Editing a nanobody against a YARHG domain-containing protein

The target, a YARHG domain-containing protein from Sphingobacteriaceae: MRKLILLILMLCGFTTFAQKKTKDLNYYYYSAKQDPSFVAYLKAKKEFDDKKTDFRLPKSEEAVREIEQNRDKIMRNEKTYAEFLSKHGMKNAGEYSSLWFGQLTALKSFLKKNPEFSSLSAKERQDIIDKWYFSGEFK

The starting nanobody binder, numbered sequentially like the target: QLQLVESGGGLVQAGGSLRLSCTASGSTRIMGWFRQGPGKEREFVAYIFVESGSIYYADSVKGRFTISRDNAKNTLYLQMNSLKSEDTAVYYCAALYYRGGGAYKVWGKGTRVTVSS

Structure prediction before any mutation:
């Protein structure tokens, strides 16, 4: 009986439980609030967001084509991305790349510790961030 | 800079109702209400995500307070029913908005609500 009930829940309820267990934004917000890796991600993201306006991303047709065709090679690490940006005219490309990879690494670390957040869209993650900024509870 | 103008505070008897308003001068991501009672820290009351309409309440006001927004007027409302003396506070409108990629939080000047027994 327990074996059959578990099998039924796994087979019939797997999609249903996933849909029924899709929590609202508050669940994810309060879960993230208790994890120092979320705070670390927010700090790295804010630093990037605040400083990114000091840089001009390449917009030439050549730059766009090159990254579209070679994204994996160009965005492999901080150095390869900085070389691409510098090649296409960005001053202080190393700083921009460091900031970008800094927030990306912090996000990946947070998601590794909190895998349920991987199912959230970028918009849903932004809503959690916006709530955190709006509430002021983490300062 | 984005500006918030609040109105609607006043003196009301316990069990009574009051409606607060807050008008924003521009587009916002979140609008909401905080309050600060005598000798207390400022606390969250309610907020709304402007685009989705998603609403969240503090446990202490659920079922008694209703937040709403008139999108055409950029105006946020807080309908406060079944008021208690514990609801006595300065109520602050707050908003989150983005400019140049950065997030900014702004506050209104506040409106006082006094609930007499």
């Amino acid at each position: 009986m327990r074996k059959l009930i578990l099998l039924i829940l796994m087979l019939c309820g797997f999609t249903t439980f996933a849909q029924k267990k899709t929590k609202d934004l508050n669940y994810y917000y309060y879960s993230a609030k208790q994890d120092p890796s979320f705070v670390a991600y927010l700090k790295a993201k804010k630093e990037f967001d605040d400083k990114k306006t000091d840089f001009r991303l390449p917009k030439s047709e050549e730059a766009v084509r090159e990254i579209e065709q070679n994204r994996d090679k160009i965005m492999r690490n901080e150095k390869t991305y900085a070389e691409f940006l510098s090649k296409h005219g960005m001053k202080n490309a190393g700083e921009y790349s460091s900031l970008w990879f800094g927030q990306l690494t912090a996000l990946k670390s947070f998601l590794k510790k909190n895998p349920e957040f991987s199912s959230l869209s970028a918009k849903e993650r932004q809503d959690i961030i916006d709530k955190w900024y709006f509430s002021g509870e983490f300062k | 800079q984005l500006q918030l103008v609040e109105s609607g505070g006043g003196l009301v008897q316990a069990g009574g109702s009051l409606r607060l308003s807050c008008t924003a001068s521009g587009s916002t991501r979140i609008m909401g209400w905080f309050r600060q009672g005598p000798g207390k820290e400022r606390e969250f009351v309610a907020y709304i995500f402007v685009e989705s309409g998603s609403i969240y309440y503090a446990d202490s006001v659920k079922g008694r307070f209703t937040i709403s927004r008139d999108n055409a007027k950029n105006t946020l409302y807080l309908q406060m029913n079944s008021l208690k003396s514990e609801d006595t506070a300065v109520y602050y409108c707050a908003a989150l908005y983005y400019r140049g990629g950065g997030a900014y939080k702004v506050w209104g000047k506040g409106t006082r609500v006094t609930v007499s027994s």

Every structure and binding outcome here comes from a prediction, not a measurement.

Q: How does editing binder Tyr56 to Phe and Gly101 to Asn affect recognition of the target?

A: Predicted recognition suffers, so the starting design remains the incumbent, the best so far and the base for each variant. Its Tyr56 rests against target Asn26, and its Gly101 grazes target Asp49 and Lys52. The variant has no reliable pose to explain the loss.

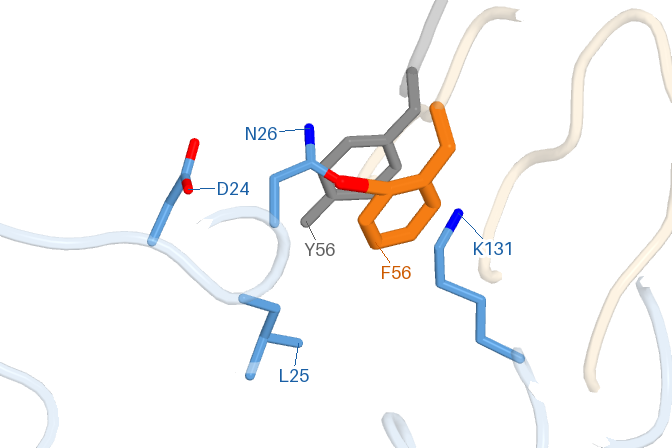
Binder Tyr56 to Phe, with the old side chain gray, the new one orange, and target Asp24, Leu25, Asn26 and Lys131 blue. Dashes in these pictures mark polar contacts in a single prediction; the text counts only contacts that most of the models share.

Q: Is Tyr47 to Glu with Leu96 to Tyr neutral for binding?

A: No, it's predicted to be detrimental. Binder Tyr47 hydrogen-bonds to target Lys131, and both original residues touch target Phe134. The new contacts are uncertain, but the edits may disturb packing around that ring.

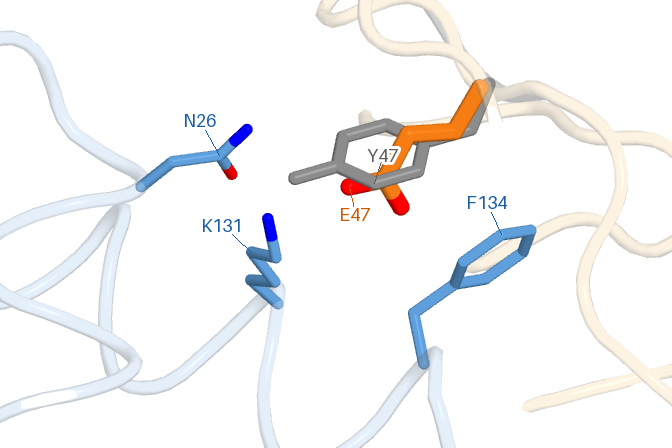
Tyr47 to Glu, overlaid on the incumbent's pose, near target Lys131 and Phe134.

Q: Would you keep or drop the variant with Tyr98 to Leu and Gly100 to His?

A: Drop it; predicted binding suffers greatly. Binder Tyr98 hydrogen-bonds to target Gln126 and Asp130, while binder Gly100 brushes target Thr53. Leucine's side chain cannot make those bonds, a possible cause, though the variant cannot be placed confidently.

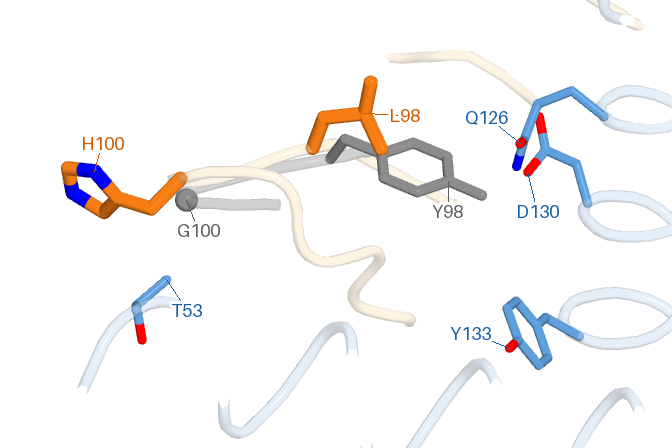
Tyr98 to Leu and Gly100 to His near target Thr53, Gln126 and Asp130.

Q: What do Tyr56 to Leu and Tyr98 to Glu do to recognition?

A: Modelled recognition worsens. The original tyrosines meet target Asn26, Gln126 and Asp130. Glutamate might be repelled by that aspartate, but there is no dependable pose to check.

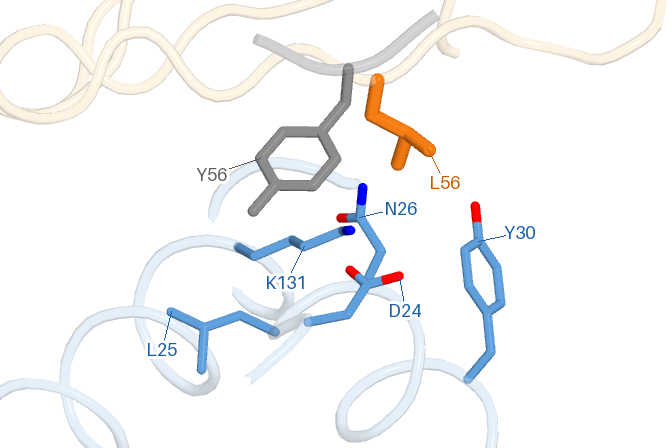
Tyr56 to Leu near target Asn26 and Tyr30.

Q: As far as binding goes, is Gly32 to Met with Leu96 to Trp neutral?

A: No, computed binding weakens. Binder Gly32 just reaches target Phe134, and binder Leu96 nestles against target Asp130, Tyr133 and Phe134. Larger side chains may crowd this patch, although their placement is unresolved.

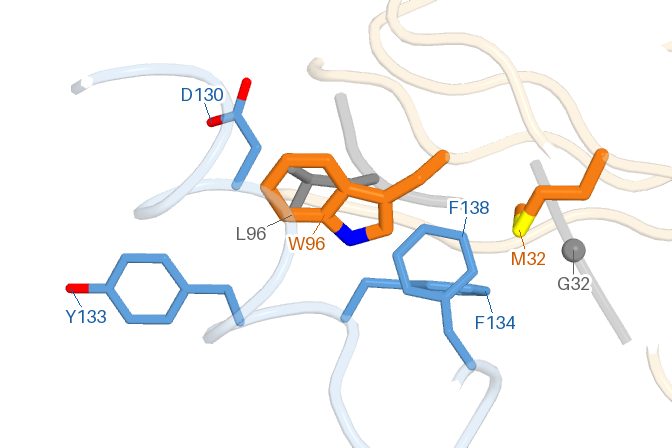
Gly32 to Met and Leu96 to Trp near target Tyr133 and Phe134.

Q: Would you keep Tyr47 to Trp with Ala95 to Gly?

A: Drop it; binding is expected to suffer. Binder Tyr47 lies against target Lys131 and Phe134, while binder Ala95 scarcely meets that phenylalanine. Tryptophan lacks tyrosine's hydroxyl and glycine can loosen a backbone, but without a trustworthy pose neither can be blamed.

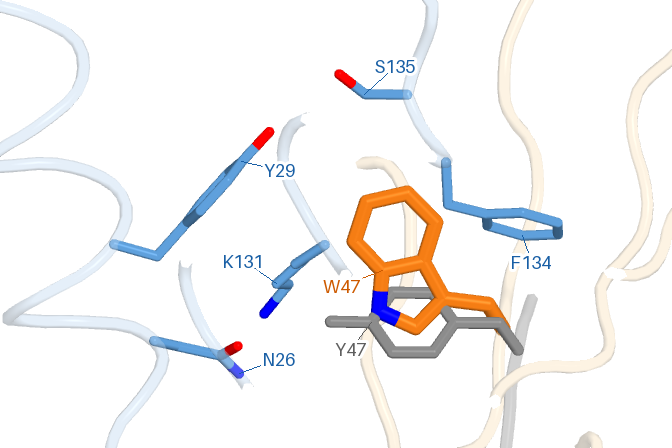
Tyr47 to Trp near target Lys131, Phe134 and Ser135.

Q: Could you explain how Gly32 to Phe and Tyr56 to Trp affect recognition?

A: Predicted recognition suffers badly. Binder Gly32 sits beside target Phe134, and binder Tyr56 against target Asn26; their replacements' contacts are unclear. As with methionine, binder position 32 may lack room for a large side chain.

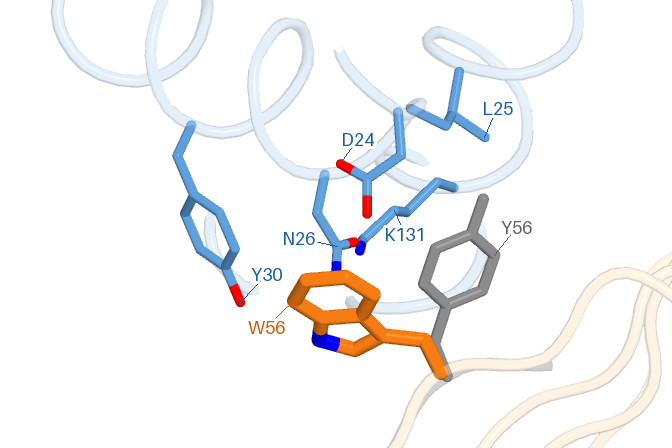
Tyr56 to Trp, overlaid on the incumbent's pose, near target Asn26 and Tyr30.

Q: Is Leu96 to Arg with Lys105 to Met a neutral change?

A: No, it's strongly detrimental to predicted binding. Both original residues press on target Phe134, and binder Lys105 hydrogen-bonds to its backbone. No convincing pose emerges, but losing that bond and bringing charge into an aromatic patch could both hurt.

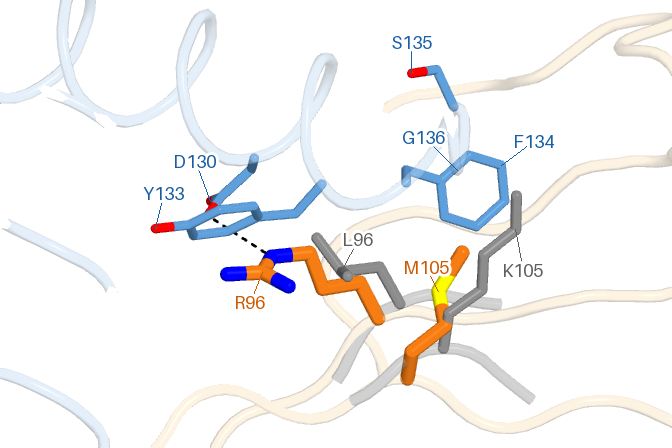
Leu96 to Arg and Lys105 to Met near target Tyr133 and Phe134.

Q: Would you keep or drop Phe49 to Asn with Ala103 to Pro?

A: Keep it; predicted binding improves, making this the incumbent. Binder Phe49 leans on target Asp127, whereas asparagine hydrogen-bonds to target Asp127 and Asp130, plausibly suiting this acidic patch better. Proline retains alanine's contact with target Tyr133.

Binder Ser52 and Ser54 gain hydrogen bonds to target Asp127, though binder Arg29 loses its salt bridge there and binder Tyr47 its bond to target Lys131. Neither edit can take sole credit.

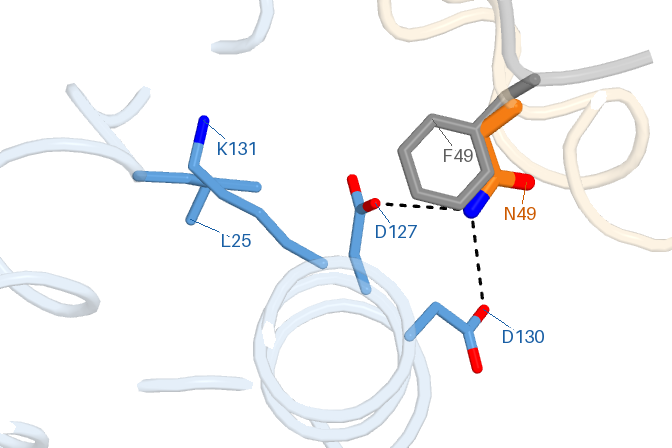
Phe49 to Asn near target Asp127, Asp130 and Lys131.

Q: How does recognition respond to Tyr56 to Thr and Gly101 to Leu?

A: Modelled recognition falls sharply. In the incumbent, Tyr56 contacts target Asn26 and Gly101 skims target Asp49. The variant's placement is too uncertain to reveal a cause.

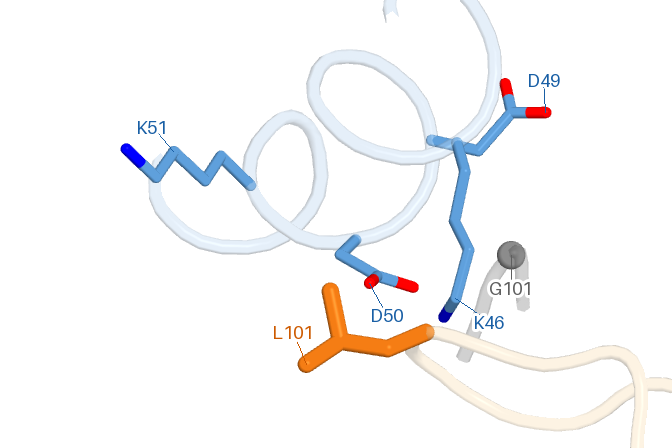
Gly101 to Leu, overlaid on the incumbent's pose, near target Asp49 and Asp50.

Q: Is Asn49 to Phe with Pro103 to Ser neutral for binding?

A: No, it's computed to be detrimental. Phenylalanine trades asparagine's hydrogen bonds for packing against target Asp127 and Lys131, and binder Ser52 and Ser54 lose their bonds too. Binder Ser103 still touches target Tyr133 and bonds through its backbone to target Lys46, so the lost polar network seems the likelier cause.

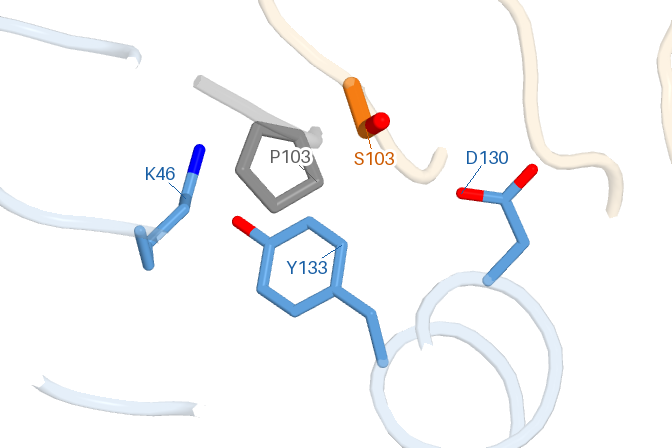
Pro103 to Ser near target Lys46, Asp130 and Tyr133.

Q: Would you keep Gly100 to Arg with Gly102 to Ser?

A: Keep it; predicted binding improves greatly, and it becomes the incumbent. The glycines only brush the target. Binder Arg100 now rests on target Thr53 and hydrogen-bonds through its own backbone to target Lys52, while binder Ser102 bonds to target Lys46 and Asp50. Together they appear to anchor the loop to this charged helix.

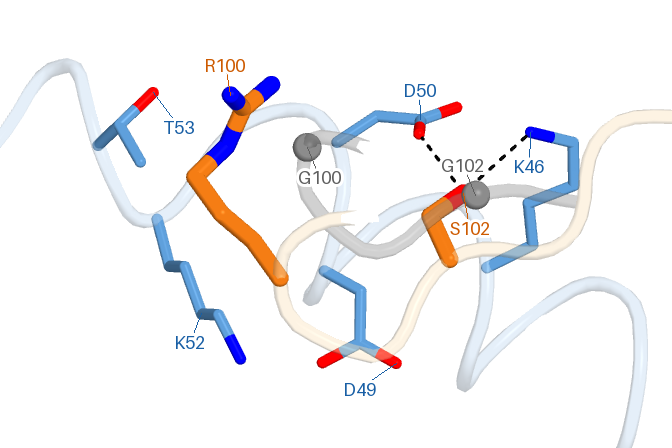
Gly100 to Arg and Gly102 to Ser near target Lys46, Asp50, Lys52 and Thr53.

Q: What is the effect of Ser102 to Gly and Pro103 to Ser on recognition?

A: Predicted recognition suffers greatly. Glycine gives up the hydrogen bonds to target Lys46 and Asp50. The incumbent's Pro103 fits against target Lys46, Tyr133 and Phe138, whereas serine makes only glancing contacts. Gains elsewhere apparently cannot make up for the looser loop.

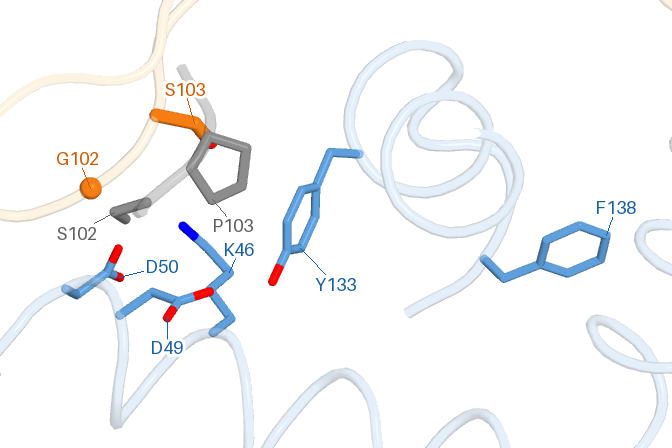
Ser102 to Gly and Pro103 to Ser near target Lys46, Asp50 and Tyr133.

Q: Is Arg100 to Gly with Pro103 to Ser a neutral change?

A: No, modelled binding is far weaker. Glycine loses the bond to target Lys52 and most contact with target Thr53. Serine preserves proline's backbone bond to target Lys46 but not its packing. Either loss could contribute.

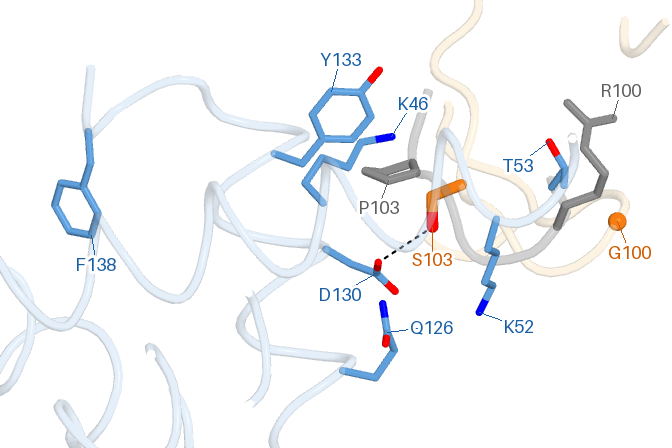
Arg100 to Gly and Pro103 to Ser near target Lys46, Lys52 and Thr53.

Q: Would you keep or drop Ser54 to Glu with Pro103 to Ser?

A: Drop it; expected binding falls steeply. Binder position 54 swaps a hydrogen bond to target Asp127 for a salt bridge with target Lys131, and binder position 103 swaps packing for a bond to target Asp130. Binder Asn49 loses its bonds to both aspartates, suggesting that new polar contacts can displace more useful ones.

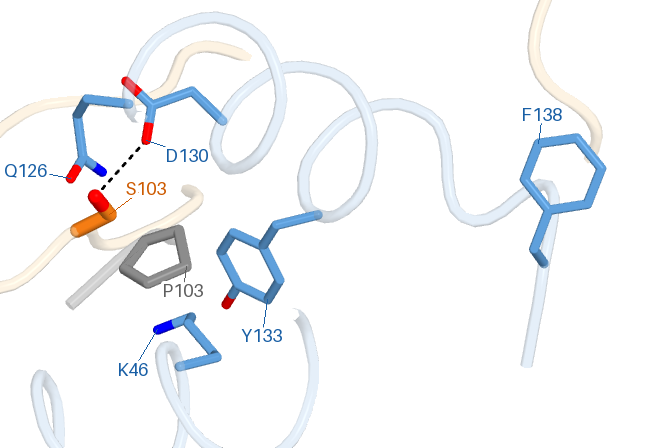
Pro103 to Ser near target Lys46, Asp130 and Tyr133.

Q: Could you help me understand how Met31 to Trp and Tyr47 to Asp affect recognition?

A: Computed recognition is far worse. Tryptophan, like methionine, hardly reaches target Phe134. Aspartate keeps tyrosine's contact with that ring and forms a salt bridge with target Lys131, but binder Asn49, Ser54 and Arg100 lose hydrogen bonds, which may outweigh the gain.

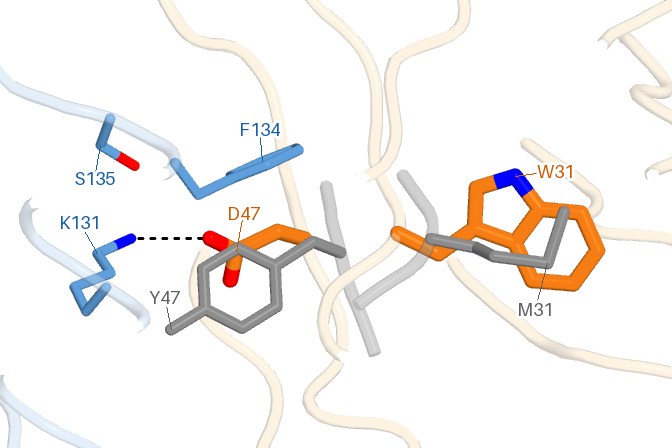
Met31 to Trp and Tyr47 to Asp near target Lys131 and Phe134.

The best design, predicted to bind far better than the start, carries Phe49 to Asn, Gly100 to Arg, Gly102 to Ser and Ala103 to Pro: QLQLVESGGGLVQAGGSLRLSCTASGSTRIMGWFRQGPGKEREFVAYINVESGSIYYADSVKGRFTISRDNAKNTLYLQMNSLKSEDTAVYYCAALYYRRGSPYKVWGKGTRVTVSS

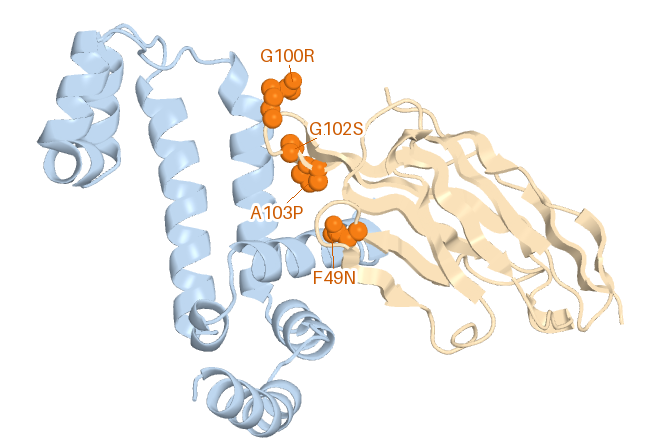
The final complex, with the target pale blue, the binder pale orange and side chains that differ from the start as orange spheres.

The predictions favor polar partners for the target's Gln126, Asp127 and Asp130: hydrogen bonds from binder Asn49, Ser52, Ser54 and Tyr98, and a salt bridge from binder Arg29. Around target Tyr133 and Phe134 they favor nonpolar packing from binder Ile30, Phe34, Tyr47, Ala94 and Leu96, with binder Lys105 bonding to the target's backbone. Along target Lys46 to Thr53 they favor a binder loop with Arg100 for packing and a backbone bond, small polar Ser102, and rigid Pro103.

They disfavor bulkier residues at binder positions 32, 96 and 101, acids at 47, 54 and 98, serine at 103, and replacing binder Tyr56 beside target Asn26. Because every variant pairs its edits, each single-position preference remains an inference.